The target is the PTS transporter subunit EIIB from Bacillota.

Target sequence: MDYKKLAERILEKLGGKENVESVVYCMTRLRFVLKDESQVDDEQVKKIKGVIGVMKKSGQYQIIIGNEVASVYKEICALGNFKEKTSAKKNREKKSKYHF

Starting nanobody, numbered sequentially along the chain: QVQLVESGGGLVQAGGSLRLSCAASGSTDNIFLRGWYRQAPGKQRELVAVISSEGRTVYADSVEGRSTISSDNAKNTVYLQLSSLKPEDTAVYYCNANSFPSPDSDDEESYWGQGTQVTVSS

Predicted complex (target, then binder):
């Protein structure tokens, strides 16, 4: 899986980095706050290789990636220059899940 | 609470096939994502395949074209069919499921099985 290419395609289908107000992630999902959701075609996002699905929750446009989401998040932040908005504190919320 | 039990692992010759099964029990109504991951000795756990509750599938490049993930919702079971097996497919294969505690919750919970060993001999 080329996480940089996946991140590029995601940002492109979300209307470019300029349409992203913020991004965080959780256990399996990227969580975007978009400036204008009408720019986004859900079916085009779902067609991206590596995207499992989309959902809209908590005022966010969420993209299901799976357990490799952190790697994609890093690439998104690098491509979109979001480091200032995505502090390490948000990453601490996803820890401590069951082993079986 | 979700419990996952894998089965179907074992020793197989290169070029052979296996079908792994993962039965889920407990509070399975809000599972939105199921998948298979594997971990070879000395390596990090890596994706093999995932399937969403809507039936969308994603495969790792290393198994694309040689694997099929499917689900039987009536049995709460997800399957991974592997074919054209190679020695590098040797690993412990783990079933994974992610769920919401309720339909309106934004918190997710992740559950893992104990793993099933797949060994591919040359």
């Amino acid at each position: 899986m080329d996480y940089k290419k996946l991140a590029e395609r995601i940002l492109e289908k979300l209307g470019g980095k300029e349409n992203v107000e913020s991004v965080v992630y959780c256990m399996t999902r990227l969580r975007f706050v978009l400036k204008d959701e009408s720019q986004v075609d859900d079916e085009q996002v779902k067609k991206i290789k590596g995207v499992i699905g989309v959902m809209k929750k908590s005022g966010q446009y969420q993209i299901i990636i799976g357990n490799e989401v952190a790697s994609v998040y890093k690439e998104i932040c690098a491509l979109g220059n979001f480091k200032e908005k995505t502090s390490a504190k948000k990453n601490r919320e996803k820890k401590s899940k069951y082993h079986f | 609470q979700v419990q996952l039990v894998e089965s179907g692992g074992g020793l197989v010759q290169a070029g052979g096939s296996l079908r792994l099964s993962c039965a889920a029990s407990g509070s399975t109504d809000n599972i939105f994502l199921r998948g298979w991951y594997r971990q070879a000795p000395g390596k990090q756990r890596e994706l093999v395949a995932v399937i969403s509750s809507e039936g969308r599938t994603v495969y790792a490049d290393s198994v694309e074209g040689r694997s099929t993930i499917s689900s039987d919702n009536a049995k709460n079971t997800v399957y991974l069919q592997l074919s054209s097996l190679k020695p590098e497919d040797t690993a412990v294969y783990y079933c994974n499921a992610n769920s919401f505690p309720s339909p309106d919750s934004d918190d997710e919970e992740s559950y893992w099985g104990q793993g099933t060993q797949v060994t591919v001999s040359s």

Every structure and outcome here is a computational prediction, and none has been tested by experiment.

The first step, Asp107→Glu in the binder's CDR3, is predicted to be neutral. Aspartate only grazes the target's Arg29, and the longer glutamate only grazes Lys89. Neither acid is much engaged, and the starting design remains the baseline.

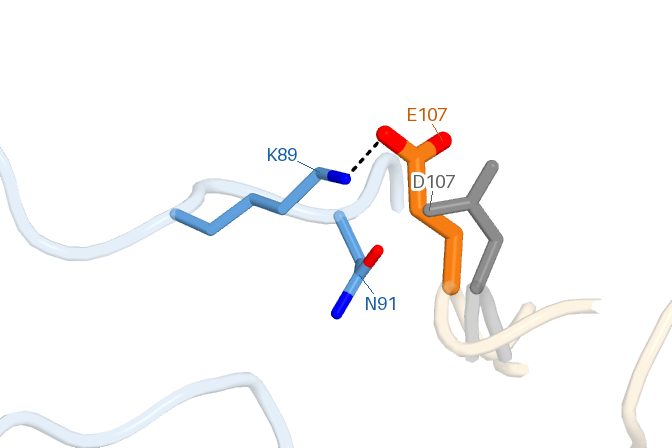
Asp107→Glu near target Lys89 and Asn91, with the old side chain gray, the new one orange and target residues blue. In every panel, a dashed line is a polar contact in that particular model; a bond that most other predictions lack is treated as absent in the text.

With Phe32→Thr + Ser52→Arg + Val58→Ile + Asn98→Thr, the binder is far less likely to bind, by the model. No reliable pose emerges. In the baseline, CDR1's Phe32 rests on target Met55 and Ile64, CDR2's Ser52 and Val58 lie by target Ile52, and CDR3's Asn98 meets target Thr28. Losing a ring or adding a bulky cation could hurt, but the effects cannot be separated.

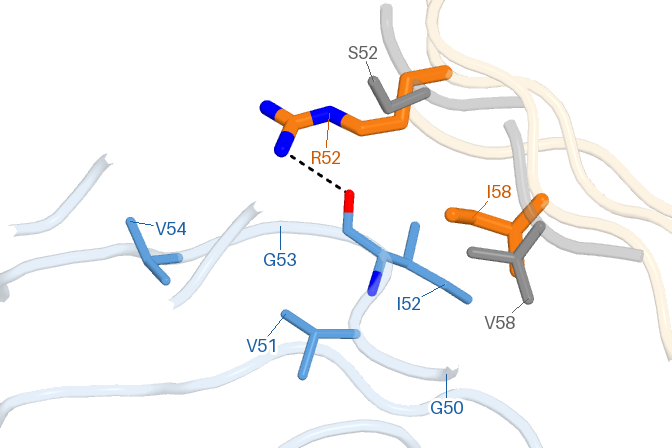
Val58→Ile and Ser52→Arg beside the target stretch from Gly50 to Val54.

Next, Phe32→Tyr + Leu33→Phe + Val58→Asn + Ser110→Asn is predicted to boost binding. The pose shifts, and Tyr32 keeps target Ile64 but leaves Met55. Phe33 adds Ile64 to leucine's contacts with Thr28 and Ile52. Asn58 trades valine's packing for a hydrogen bond to the target's Gly50 backbone. In CDR3, Asn110 stays against target Met27 and adds hydrogen bonds to Asn67 and, backbone to backbone, Lys94. The credit belongs to the set, which becomes the baseline.

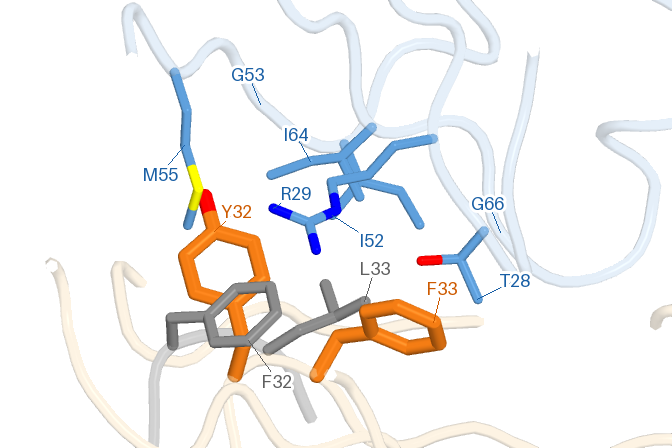
Leu33→Phe and Phe32→Tyr among target Thr28, Ile52, Met55 and Ile64.

On this new background, Asp107→Glu makes no appreciable difference to predicted binding. Aspartate now forms salt bridges with target Lys89 and Arg92, whereas glutamate merely brushes Arg29. Those bridges seem to be worth little, as is common for exposed charge pairs. Asp107 stays.

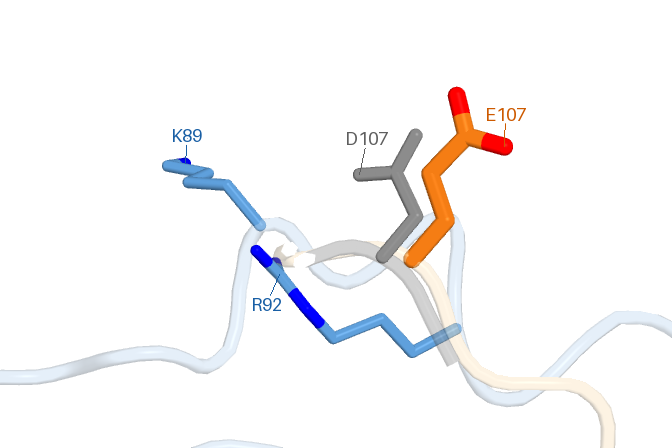
Asp107→Glu with target Lys89 and Arg92.

Pro103→Ala, in CDR3, is predicted to be harmless. Proline's backbone hydrogen bond to target Lys57 disappears, and alanine finds no lasting partner. The loop also loses contacts with target Arg92 and Lys94, apparently at little cost. With nothing gained, proline is kept.

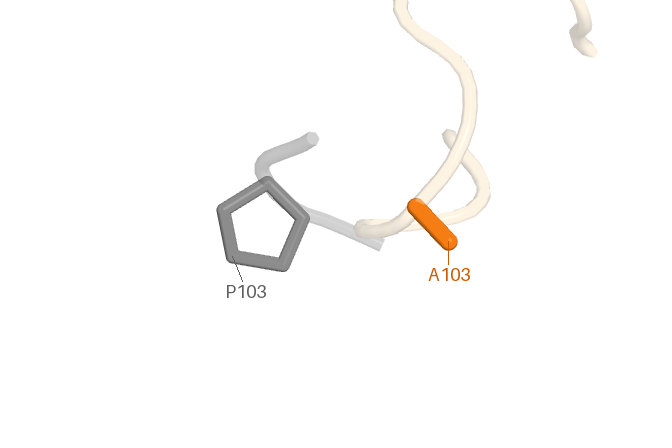
Pro103→Ala, with the old binder laid onto the new pose and no target residue close enough to draw.

The modelled interface deteriorates sharply with Glu108→Val. This CDR3 glutamate hydrogen-bonds to the backbone of target Met27 and Thr28 and to the Thr28 side chain, and forms a salt bridge with Arg29. Valine retains only packing on Met27, and the pose moves. The carboxylate appears to anchor the loop.

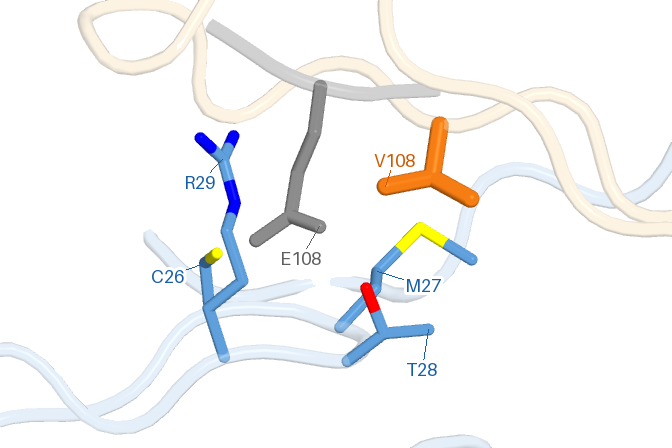
Glu108→Val against target Cys26, Met27, Thr28 and Arg29.

Phe100→Ile, also in CDR3, is predicted to be beneficial. Both side chains lie against target Arg29, Met55 and Ile64, so the difference may be in how the loop settles around the smaller, branched residue. The binder's Pro103 gains packing on target Met55 and Lys56 and a backbone hydrogen bond to Gln62, while Ser105 and Asp106 give up some contacts. Ile100 joins the baseline.

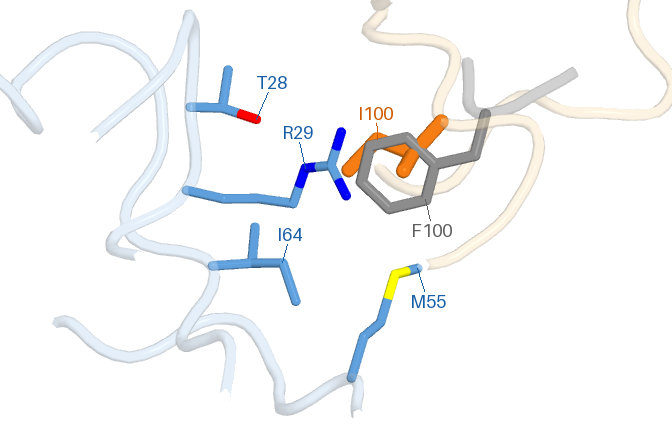
Phe100→Ile beside target Thr28, Arg29, Met55 and Ile64.

Ile100→Val is predicted to diminish binding. One carbon shorter, valine only skims target Arg29, Met55 and Lys57 and no longer reaches Ile64. Ser105 and Asp106 recover their earlier contacts, but that does not compensate. The site seems to prefer a medium-sized hydrophobic residue, and isoleucine stays.

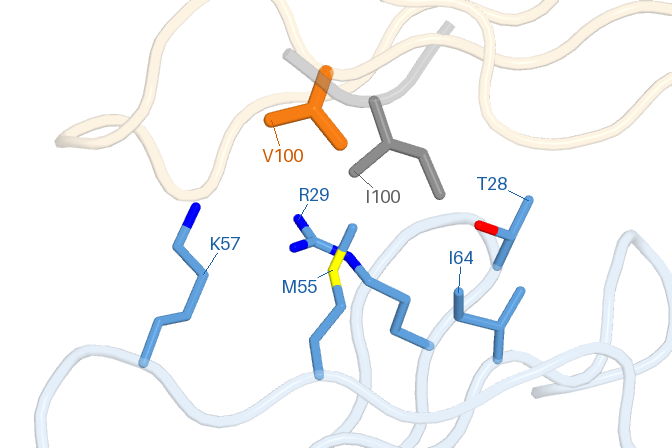
Ile100→Val near target Arg29, Met55, Lys57 and Ile64.

Arg56→Asp + Pro103→Tyr + Asp104→Trp + Asn110→Tyr is predicted to be highly deleterious. The model cannot place this binder with confidence. The set reverses the charge of a CDR2 arginine that hydrogen-bonds to the target's Lys46 backbone. It also puts large rings where CDR3 meets target Met55, Lys57 and Asn67. Crowding is plausible, but no single replacement can be blamed.

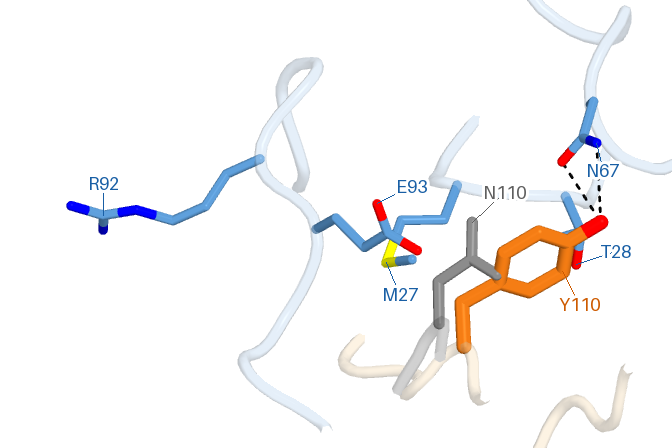
Asn110→Tyr near target Met27, Thr28, Asn67, Arg92 and Glu93.

Glu108→Arg makes the binder much less likely to bind, by the model. Again there is no dependable pose. Arginine would face target Arg29 with a like charge and could not accept glutamate's hydrogen bonds. Together with the valine result, this suggests that the position needs an acid.

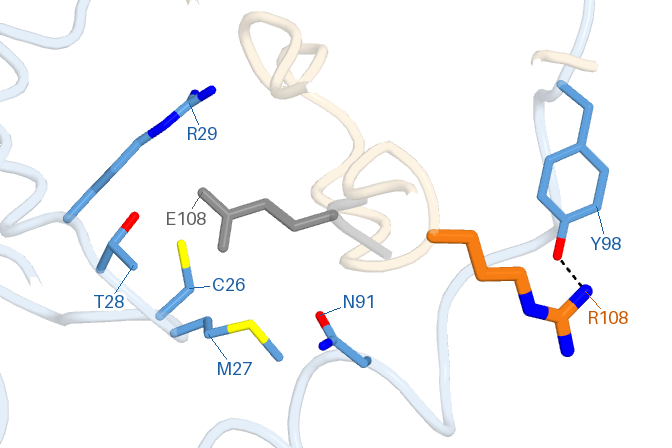
Glu108→Arg by target Cys26, Met27, Thr28 and Arg29.

Reverting CDR1 with Phe33→Leu is predicted to be very harmful. The ring spans target Thr28, Ile52, Ile64 and Gly66, while leucine holds only Thr28 in a shifted pose. This isolates one member of the earlier successful set and suggests that the patch needs a broad, flat side chain.

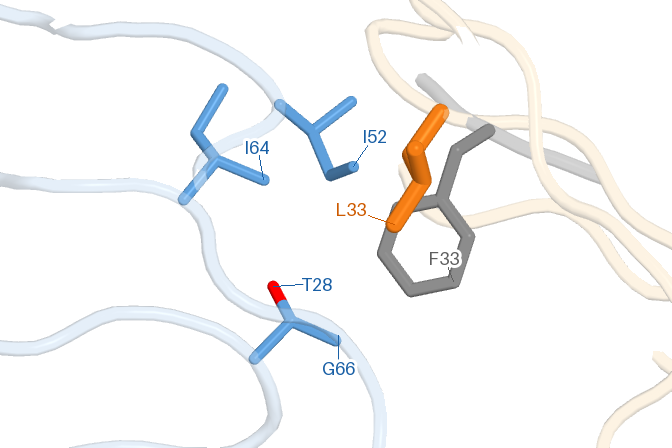
Phe33→Leu among target Thr28, Ile52, Ile64 and Gly66.

With Tyr111→Leu, at the end of CDR3, the modelled interface deteriorates. Tyrosine lies against target Lys94, whereas leucine touches target Ser96 instead. An aromatic face suits lysine's long, positively tipped side chain, which may be why the swap falls short.

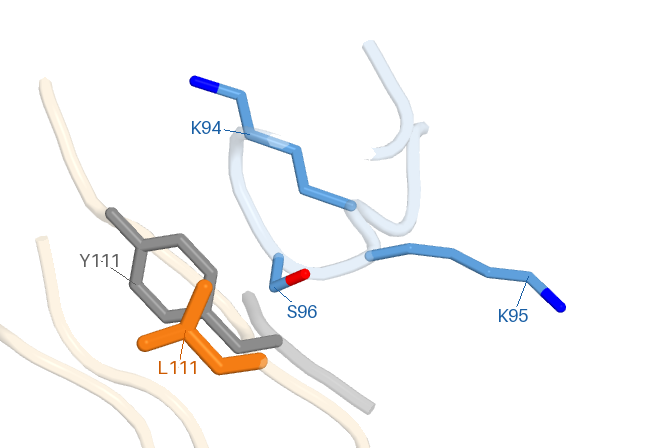
Tyr111→Leu alongside target Lys94, Lys95 and Ser96.

Tyr111→His is also predicted to diminish binding. Histidine loses the packing on target Lys94 and makes no persistent contact of its own. A smaller, more polar ring does not appear to be enough, so tyrosine remains.

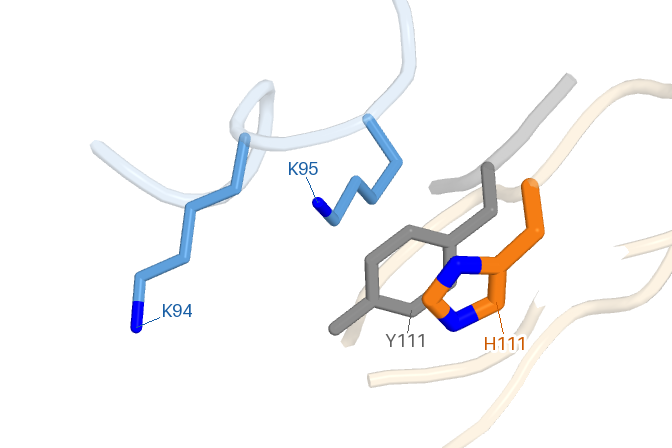
Tyr111→His next to target Lys94 and Lys95.

Asn58→Leu + Tyr59→Glu + Asn96→Gln + Asn110→Ile is predicted to be deleterious. Leu58 packs on target Lys49 and Gly50 but cannot make asparagine's hydrogen bonds to the Gly50 and Val51 backbone. Position 59 stays marginal to the interface. In CDR3, Gln96 and Ile110 both lose hydrogen bonds to target Asn67, though Ile110 still touches Met27. The lost polar pairings probably matter, but their individual shares are unknown.

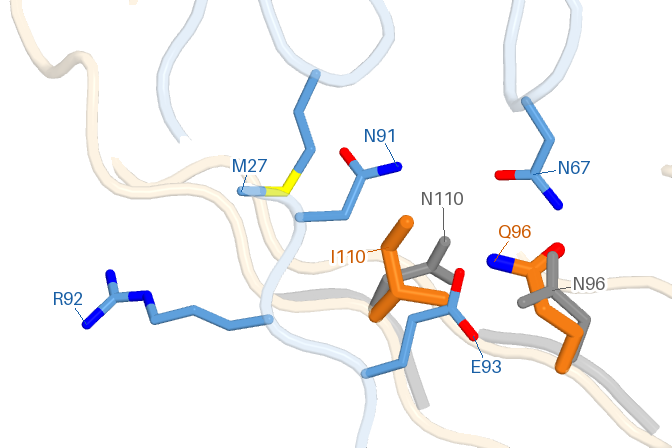
Asn110→Ile and Asn96→Gln around target Met27, Asn67 and Glu93.

For Phe33→Arg + Pro103→Ala + Asp107→Ser + Glu108→Ile, the model finds binding far less likely. It yields no credible pose. Asp107 has no stable partner in this baseline, and Ala103 was tolerated earlier. Suspicion therefore falls on the loss of Phe33 and Glu108, each of which was costly to replace alone.

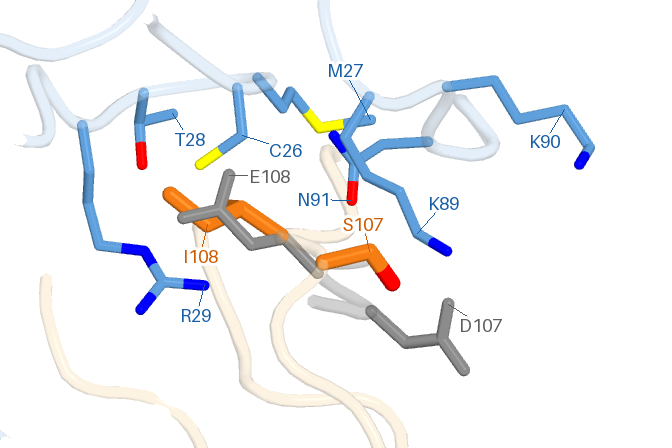
Glu108→Ile and Asp107→Ser, with the variant laid onto the earlier pose, near target Met27, Thr28, Arg29 and Lys89.

Val50→Leu, in CDR2, is predicted to be harmful. Both residues pack on target Ile52, but with leucine the binder's Tyr32 loses Ile52 and its Asn58 loses the bond to the target's Val51 backbone. The extra bulk may nudge these neighbours out of place.

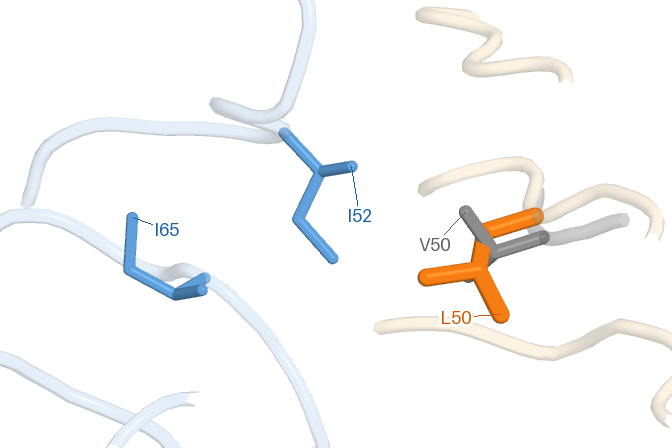
Val50→Leu with target Ile52 and Ile65.

Tyr32→His is predicted to diminish binding greatly. In this baseline, tyrosine covers target Ile52, Met55 and Ile64, while histidine reaches only Ile64. CDR3's Pro103 and Asp104 also lose contacts with target Lys56, Lys57 and Gln62. A small polar ring seems a poor cover for this hydrophobic surface.

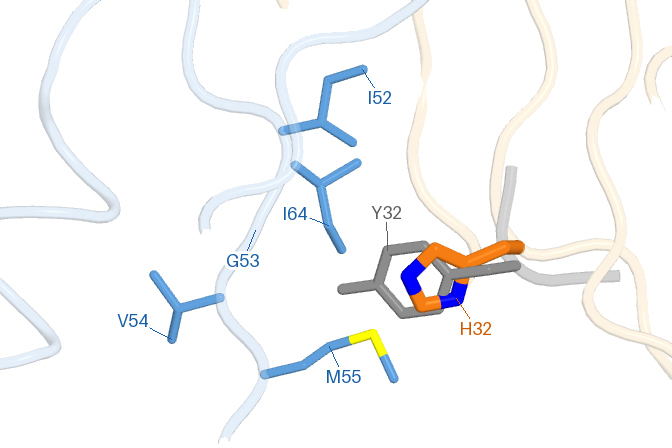
Tyr32→His over target Ile52, Met55 and Ile64.

Tyr32→Phe leaves the binder less likely to bind, by the model, though the drop is smaller than with histidine. Phenylalanine keeps tyrosine's packing partners and adds target Gly53, so the local contacts do not explain the result. Elsewhere, framework Tyr37 loses target Glu68 and Pro103 loses Met55. Tyrosine is retained.

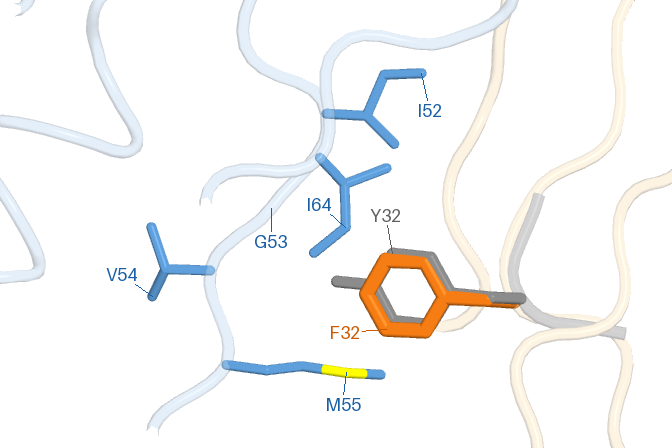
Tyr32→Phe over target Ile52, Gly53, Met55 and Ile64.

Ser52→Asn, in CDR2, is predicted to be helpful. Serine scarcely reaches the target's Ile52, but the longer asparagine hydrogen-bonds to its backbone. That bond presumably outweighs the loss of Tyr32's packing on the same residue, and Asn52 is carried forward.

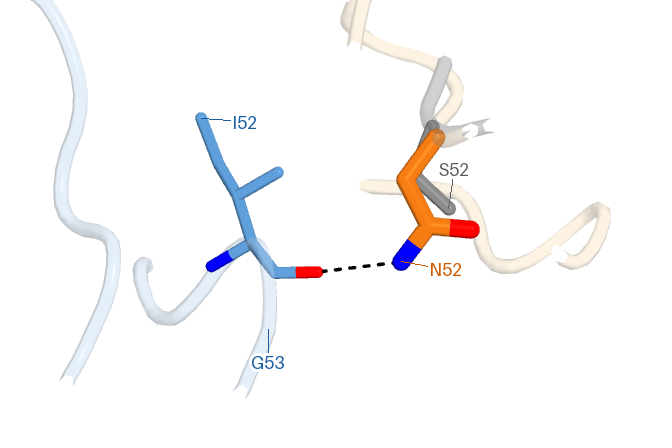
Ser52→Asn beside target Ile52 and Gly53.

The best design overall is therefore Phe32→Tyr + Leu33→Phe + Ser52→Asn + Val58→Asn + Phe100→Ile + Ser110→Asn. By the model, it is far more likely to bind than the starting nanobody, and its interface is predicted with confidence.

Final sequence: QVQLVESGGGLVQAGGSLRLSCAASGSTDNIYFRGWYRQAPGKQRELVAVINSEGRTNYADSVEGRSTISSDNAKNTVYLQLSSLKPEDTAVYYCNANSIPSPDSDDEENYWGQGTQVTVSS

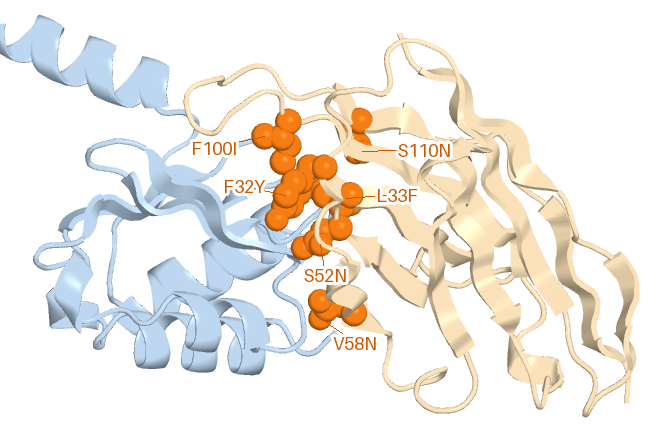
The final complex, with the target pale blue, the binder pale orange and side chains that differ from the start as orange spheres.

The predictions favor a binder that covers the target's Ile52, Met55 and Ile64 with well-fitted hydrophobic side chains: tyrosine at 32, phenylalanine at 33, valine at 50 and isoleucine at 100. They also favor glutamate at 108, paired with target Thr28 and Arg29, and tyrosine at 111.

Around that core, the model favors asparagines at binder positions 52 and 58 for the target backbone from Gly50 to Ile52, and at 96 and 110 for target Asn67. Of these, only Asn52 was tested alone. The binder's Asp61 and Glu64 pair with target Lys49, and Asp106 with Arg31, but these acids were never varied. Positions 103 and 107 tolerate the modest changes tried singly.

The predictions argue against smaller side chains at 32, 33 or 111, valine at 100, leucine at 50 and, above all, a hydrophobic or positive residue in place of Glu108.